The target was the transcription elongation factor GreA/GreB C-terminal domain-containing protein from Cupriavidus.

Target sequence: MRNTVFLTAAEAARLRELAVSTRTAPELRRSLHAVLDRAEIRPAQALPAAVVRLHAPFLCIEVRHREHFHWRIVYPEQADFGRGWLSVLSPAGVALLGTPVGCPVRLPVEGDGQALELLVEEVLPG

Starting nanobody, numbered sequentially along the chain: QVQLVESGGGLVQAGGSLRLSCAASGRPVSLPIVAWFRQAPGKEREFVAAVNLFGDTKYADSVKGRFTISRDNAKNTVFLQMNSLKPEDTAVYYCAAARQGIGIRDPDEYDYWGQGTQVTVSS

The predicted pose of the binder on its target:
């Protein structure tokens, strides 16, 4: 399931810079291109409120254990695993970006026999 | 209430390996941050490694390259593979878990703790 990713012009430019950087590993570069391929550029005030976006906090429910998580997707240099700030380059970041409220997401996780199932509950204004 | 139970400790010769396990039970148990700490006699509890819900990891400099933390979310179990063990790795190893929004190296920020498992590395 491929959702539209809504970005400002500045955000799209930043992701394009990461995609061409020699410091970005090849598999991460492919993830960035996949995100950019589904991007729609909008001014900040026209970004949809109920879709996971860069820097906007959001709430998820982990389906199996019914636990709530407060996350945010950010640029790689801002990632903070203790704060729940997920890199846009991570598999979780790529999968969650663009997801509408009420939509499930399945994430593959290393060392797990089953995918992690998430439901996006709310996107907060930031 | 979450209960954490460590296992896999023991006596091993220097250069050897051990694999520690931390099993989580209770409700609810999608623990976003799980870490290992260790405490040698007469010393403060020291951060060893942490893993998040997605498998991202952090390590103390003293163990980097020798220890590997991993998790199996389906079994609610976190592992610490310890290779190339040294006598200074001798300690009681504790599993700890926290929700998000913490300083991962600060033991005071962890909500749940196991009872610990002894690791002894002989020369």
């Amino acid at each position: 399931m491929r959702n539209t990713v809504f970005l400002t012009a500045a955000e799209a430019a930043r992701l394009r810079e990461l995609a061409v950087s020699t410091r970005t590993a090849p598999e991460l570069r492919r993830s960035l291109h996949a995100v950019l391929d589904r991007a729609e550029i909008r001014p900040a005030q026209a970004l949809p409120a109920a879709v996971v976006r860069l820097h906007a906090p959001f709430l998820c429910i982990e389906v199996r254990h019914r636990e709530h998580f407060h996350w945010r997707i950010v640029y790689p240099e801002q990632a903070d695993f203790g704060r729940g700030w997920l890199s846009v380059l991570s598999p979780a970041g790529v999968a969650l970006l663009g997801t509408p409220v009420g939509c499930p997401v399945r994430l593959p996780v290393e060392g797990d026999g089953q995918a992690l199932e998430l439901l996006v509950e709310e996107v907060l204004p930031g | 209430q979450v209960q954490l139970v460590e296992s896999g400790g023991g006596l091993v010769q220097a250069g050897g390996s051990l694999r520690l396990s931390c099993a989580a039970s209770g409700r609810p148990v999608s623990l976003p941050i799980v870490a290992w700490f260790r405490q040698a006699p007469g010393k403060e509890r020291e951060f060893v490694a942490a893993v998040n819900l997605f498998g991202d990891t952090k390590y103390a400099d003293s163990v980097k390259g020798r220890f590997t933390i991993s998790r199996d979310n389906a079994k609610n179990t976190v592992f610490l593979q310890m290779n190339s063990l040294k006598p200074e790795d001798t300690a009681v190893y504790y599993c700890a878990a926290a929700r998000q929004g913490i300083g991962i190296r600060d033991p005071d920020e962890y909500d749940y703790w196991g009872q610990g498992t002894q690791v002894t590395v002989s020369s």

Every structure described here, and every gain or loss in binding, was a computational estimate rather than a measurement.

The first mutant combined L53V and T57Y in the binder's CDR2, and prediction placed it below the incumbent, at that point the starting sequence. One swap shortened an aliphatic side chain, and the other replaced a small hydroxyl-bearing one with an aromatic ring. Neither sequence could be placed reliably on the target, so there were no contacts to explain the drop.

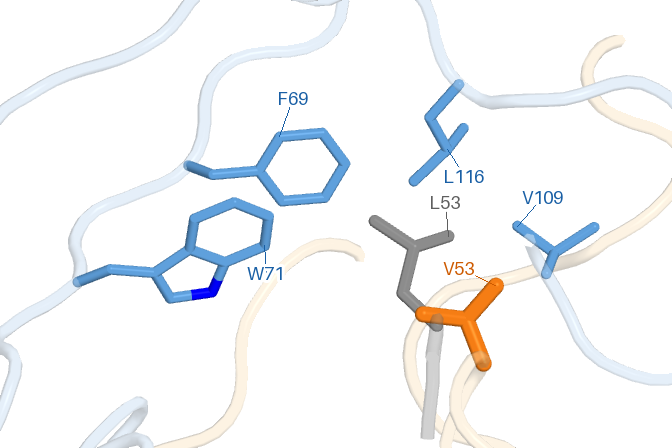
L53V beside target Phe69, Trp71, Val109 and Leu116, with the old side chain in gray, the new one in orange and the target's residues in blue. Only one of the repeated predictions is pictured each time, with dashes for its possible hydrogen bonds; only those that persist from model to model count as bonds in the text.

Next came N52F, also in CDR2, and predicted affinity worsened. A small polar amide had become a bulky hydrophobic ring, but the binding mode remained uncertain with either, and the starting sequence stayed.

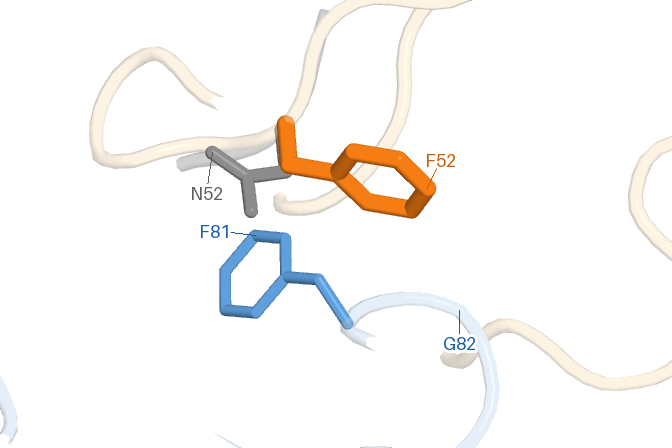
N52F with target Phe81 and Gly82.

With P32D in CDR1, the binder was predicted to rank far above the incumbent. The model now settled on a pose, although Asp32 itself made no consistent contact with the target. The effect was presumably indirect: removing the proline ring may have let the loop present its neighbors better. In this pose, binder Leu31 lay against target Glu62, His65, Glu67 and Phe69, while binder Ile33 rested on the helical residues Phe81 and Gly82. P32D was carried forward.

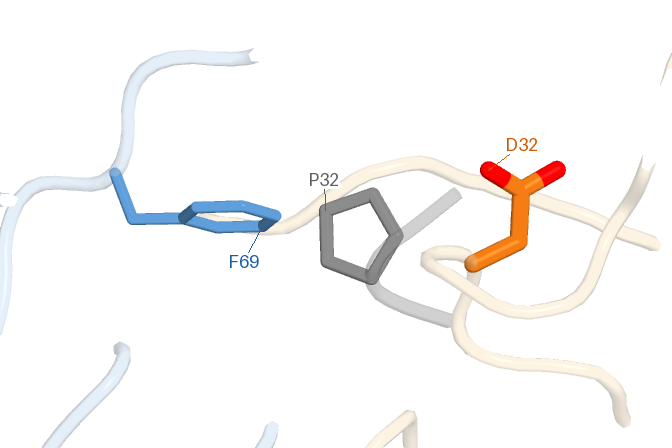
P32D with target Phe69.

The mutant carrying L31V in CDR1 and Q100E in CDR3 showed far poorer predicted binding. The shorter Val31 gave up the leucine's contacts and only grazed target Phe69. Binder Gln100 had packed against that same ring, whereas Glu100 merely brushed His68, Phe69, His70 and Gly82. Binder Asp32 picked up a contact with Phe69, evidently too little to compensate. Lost reach at 31 and a new negative charge near an already acidic strand were both plausible causes.

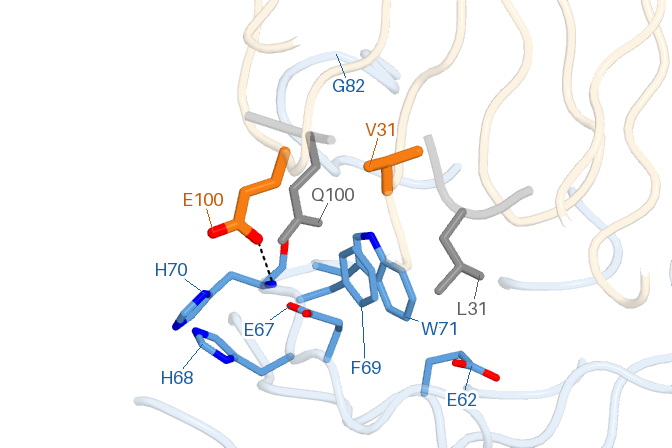
Q100E and L31V with target Glu62, Glu67, His68, Phe69, His70, Trp71 and Gly82.

Following N52W and K58F, computed binding to the target was sharply reduced. Both original CDR2 residues had packed against target Phe81, and with the two aromatics in their place there was no longer a dependable pose. Extra rings might seem natural partners for a phenylalanine, but the space around this one was probably too tight for the pair.

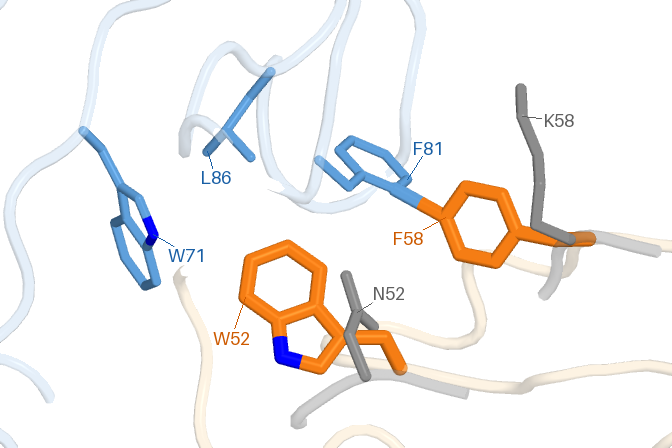
N52W and K58F with target Trp71, Phe81 and Leu86.

With the incumbent as the baseline, I33T and N52G together lowered predicted affinity. Binder Ile33 had covered target Phe81 and Gly82, and Asn52 had also leaned on Phe81, but the smaller threonine and glycine hardly reached the ring. Binder Leu53 also came off target Leu116. New contacts appeared, from binder Pro28 to target His65 and from framework Asn73 to the Glu110 backbone by a hydrogen bond, yet they apparently did not repay the looser packing.

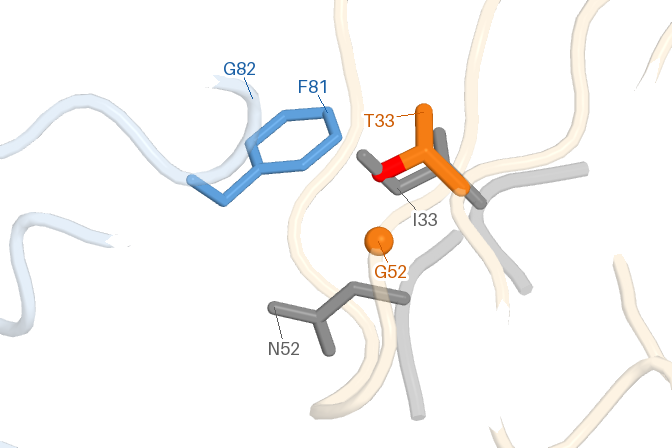
I33T and N52G with target Phe81 and Gly82.

Prediction put the T57V and I104N mutant far below the incumbent. Binder Thr57 had made only glancing contact with target Phe81, and valine made none that lasted. The larger change was in CDR3, where Ile104 had packed on Phe81 and the polar Asn104 only skimmed Asp80 and Gly82. Binder Gln100 also left target Phe69, while Arg27 gained a salt bridge to Glu67 and Pro28 settled against His65. Removing hydrophobic cover from Phe81 seemed the likelier cost, though the swaps were not separated.

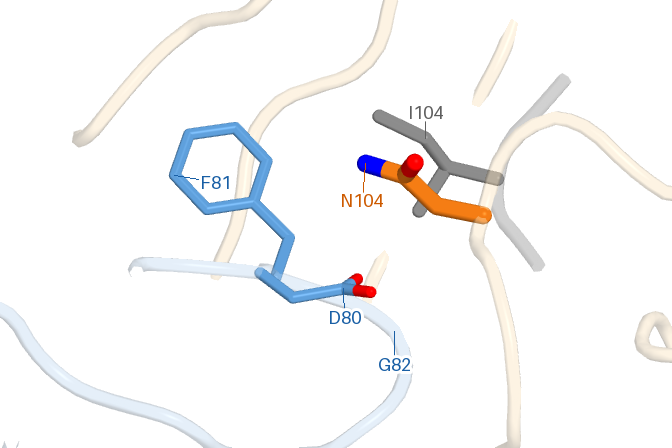
I104N with target Asp80, Phe81 and Gly82.

N52F was then tried on the Asp32 background together with P28F, and predicted affinity worsened greatly. Binder Pro28 in CDR1 had been at the fringe, just reaching target His65, while Asn52 had sat against Phe81. The mutant had no trustworthy pose. P28F may have contributed, but with phenylalanine, tryptophan and glycine all appearing in losing mutants, position 52 seemed to suit a side chain of modest size.

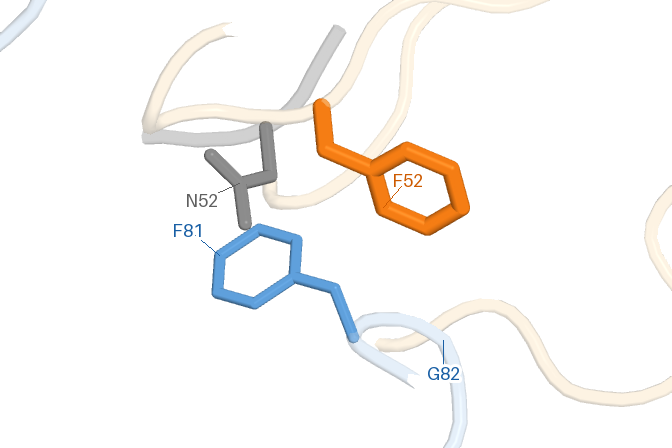
N52F with target Phe81 and Gly82.

With A50Y and R99G, the binder was expected to rank far below the incumbent. Binder Ala50 in CDR2 had tucked its methyl group against target Phe81, where tyrosine would need much more room. Arg99 in CDR3 had both packed against target Glu67 and formed a salt bridge with it, neither of which a glycine side chain could offer. The model lost its grip on the pose, and either crowding or the missing charge pair could have been responsible.

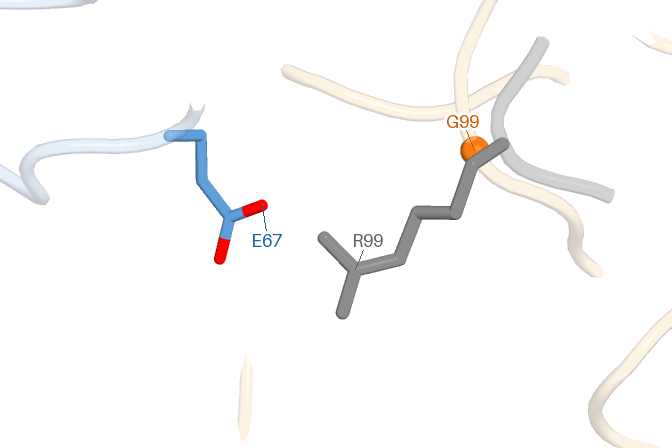
R99G with target Glu67.

The G103R and D106N mutant showed better predicted binding. Neither CDR3 position held a persistent contact with the target before or after, so the contacts did not explain the gain. The pair added a positive charge and removed a negative one, which might have suited the acidic residues around the site, or it might have altered the loop's preferred shape. Both swaps were kept in the new incumbent.

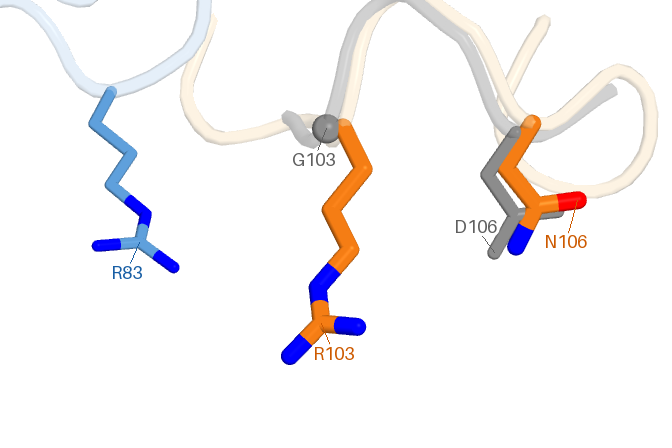
G103R and D106N with target Arg83.

Following F54I and R103N, modelled binding was greatly reduced. Binder Phe54 in CDR2 had occupied a hydrophobic patch formed by target Trp71, Leu86, Ala92, Leu107 and Leu116. Isoleucine kept most of these partners but lost Leu116, and binder Gln100 lost its hydrogen bond to the backbone of target His68. Position 103 had no stable contact as either residue. Isoleucine probably filled the patch less well than the ring, although removing the arginine's charge could also have mattered.

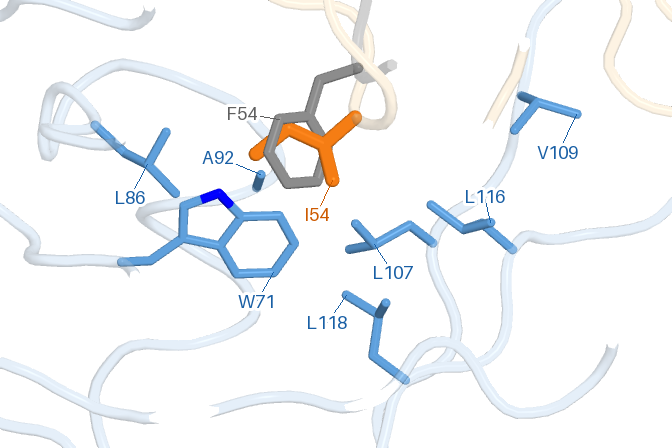
F54I with target Trp71, Leu86, Ala92, Leu107, Val109, Leu116 and Leu118.

Relative to the incumbent, I104L and R105P raised predicted affinity. Binder Leu104 retained the isoleucine's packing on target Phe81 and extended it to Gly82, while position 105 stayed free of steady contacts. Nearby, binder Ile102 now packed on Gly82 and made a backbone-to-backbone hydrogen bond with Arg83, and in CDR2 Phe54 reached target Leu118. Leucine's different branching may have fitted better, or proline may have stiffened CDR3 in a useful shape. The two were carried forward together.

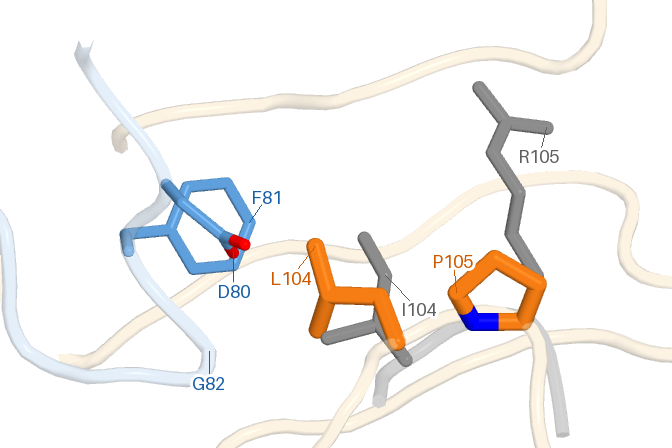
I104L and R105P with target Asp80, Phe81 and Gly82.

The calculation placed the F54Y and L104M mutant far below the new incumbent, and it yielded no convincing pose. Tyrosine added a hydroxyl to a ring surrounded by target Trp71, Leu86, Ala92, Leu107, Leu116 and Leu118, where a polar group would probably be hard to satisfy. Methionine replaced the branched leucine on Phe81 and Gly82 with a longer, more flexible chain. Either could have unsettled the complex.

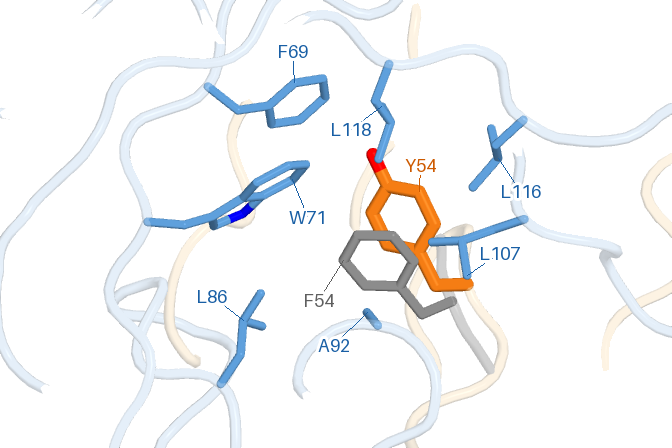
F54Y, with the mutant laid onto the earlier design's pose, among target Phe69, Trp71, Leu86, Ala92, Leu107, Leu116 and Leu118.

L104M was also paired with V51A, and predicted affinity again fell steeply. Position 51 in CDR2 only brushed target Phe81 as either valine or alanine. Met104, however, left Phe81 and lay on Gly82 and Arg83 instead. The loosening spread, with binder Phe54 losing target Leu118, Arg99 losing Phe69, and Gln100 losing its hydrogen bond to the His68 backbone. Methionine looked the likelier cause, but trimming Val51 could have disturbed the support beneath CDR2.

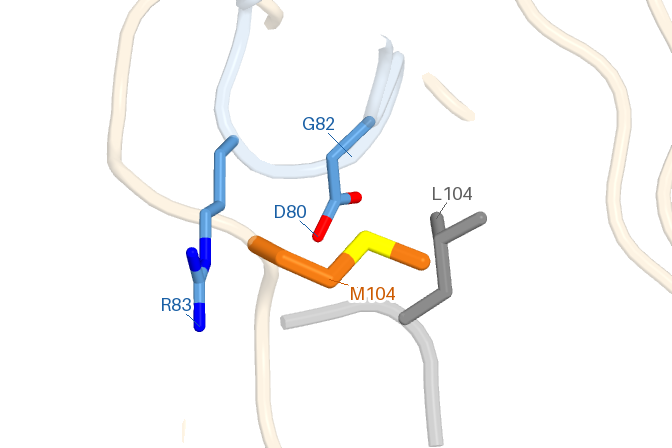
L104M, with the old binder laid onto the new pose, beside target Asp80, Gly82 and Arg83.

With L53R and L104K, the binder was predicted to rank far below the incumbent. Binder Leu53 had nestled against target Phe69, Trp71 and Leu116, and Leu104 against Phe81 and Gly82. Both swaps put long, charged side chains onto largely nonpolar surfaces, and no reliable pose remained. The cost of burying those charges was a reasonable explanation, suggesting that any benefit from positive charge depended on where it sat.

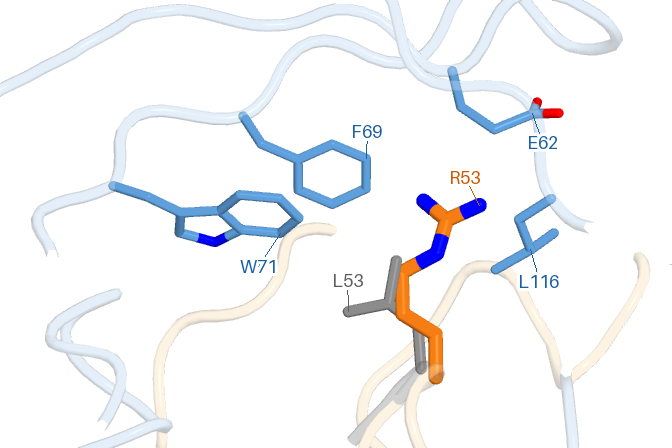
L53R with target Glu62, Phe69, Trp71 and Leu116.

The best design overall therefore carried P32D, G103R, I104L, R105P and D106N. It was predicted to bind far better than the start and had a confidently modelled interface.

Its sequence was: QVQLVESGGGLVQAGGSLRLSCAASGRPVSLDIVAWFRQAPGKEREFVAAVNLFGDTKYADSVKGRFTISRDNAKNTVFLQMNSLKPEDTAVYYCAAARQGIRLPNPDEYDYWGQGTQVTVSS

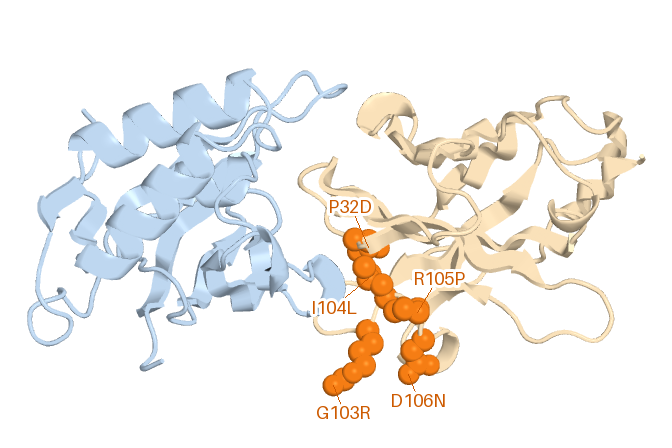
The whole final complex, with the target in pale blue, the binder in pale orange and the side chains that differ from the start as orange spheres.

Taken together, the predictions favored a binder that covered two hydrophobic features of this target. The patch around Trp71 and Leu116 took leucine at binder position 53 and an unsubstituted aromatic ring at 54. Target Phe81 was enclosed by binder Ile33, Ala50, Asn52, Asp56, Lys58 and Leu104, with a preference for small or moderate side chains at 50 and 52 and branched aliphatics at 33 and 104.

Along the target strand from Glu67 to His70, the models favored the reach of binder Leu31, a basic Arg99 paired with Glu67, and a neutral Gln100 hydrogen bonding to the backbone of His68 and His70. Binder Gly101 and Ile102 added main-chain hydrogen bonds to target Gly82, with Ile102 also bonding to Arg83, and framework Asn73 rested on Asp112. Aspartate was much preferred to proline at binder position 32, apparently for indirect reasons. Arg103, Pro105 and Asn106 came with predicted gains but were never tested alone, and Arg103 ended up close to the like charge of target Arg83.

The predictions disfavored extra aromatic bulk around Phe81, smaller side chains at the packing positions, polar or charged groups at 53, 54 and 104, and methionine at 104. Most of these warnings came from paired swaps, so they applied more firmly to the combinations than to any single residue.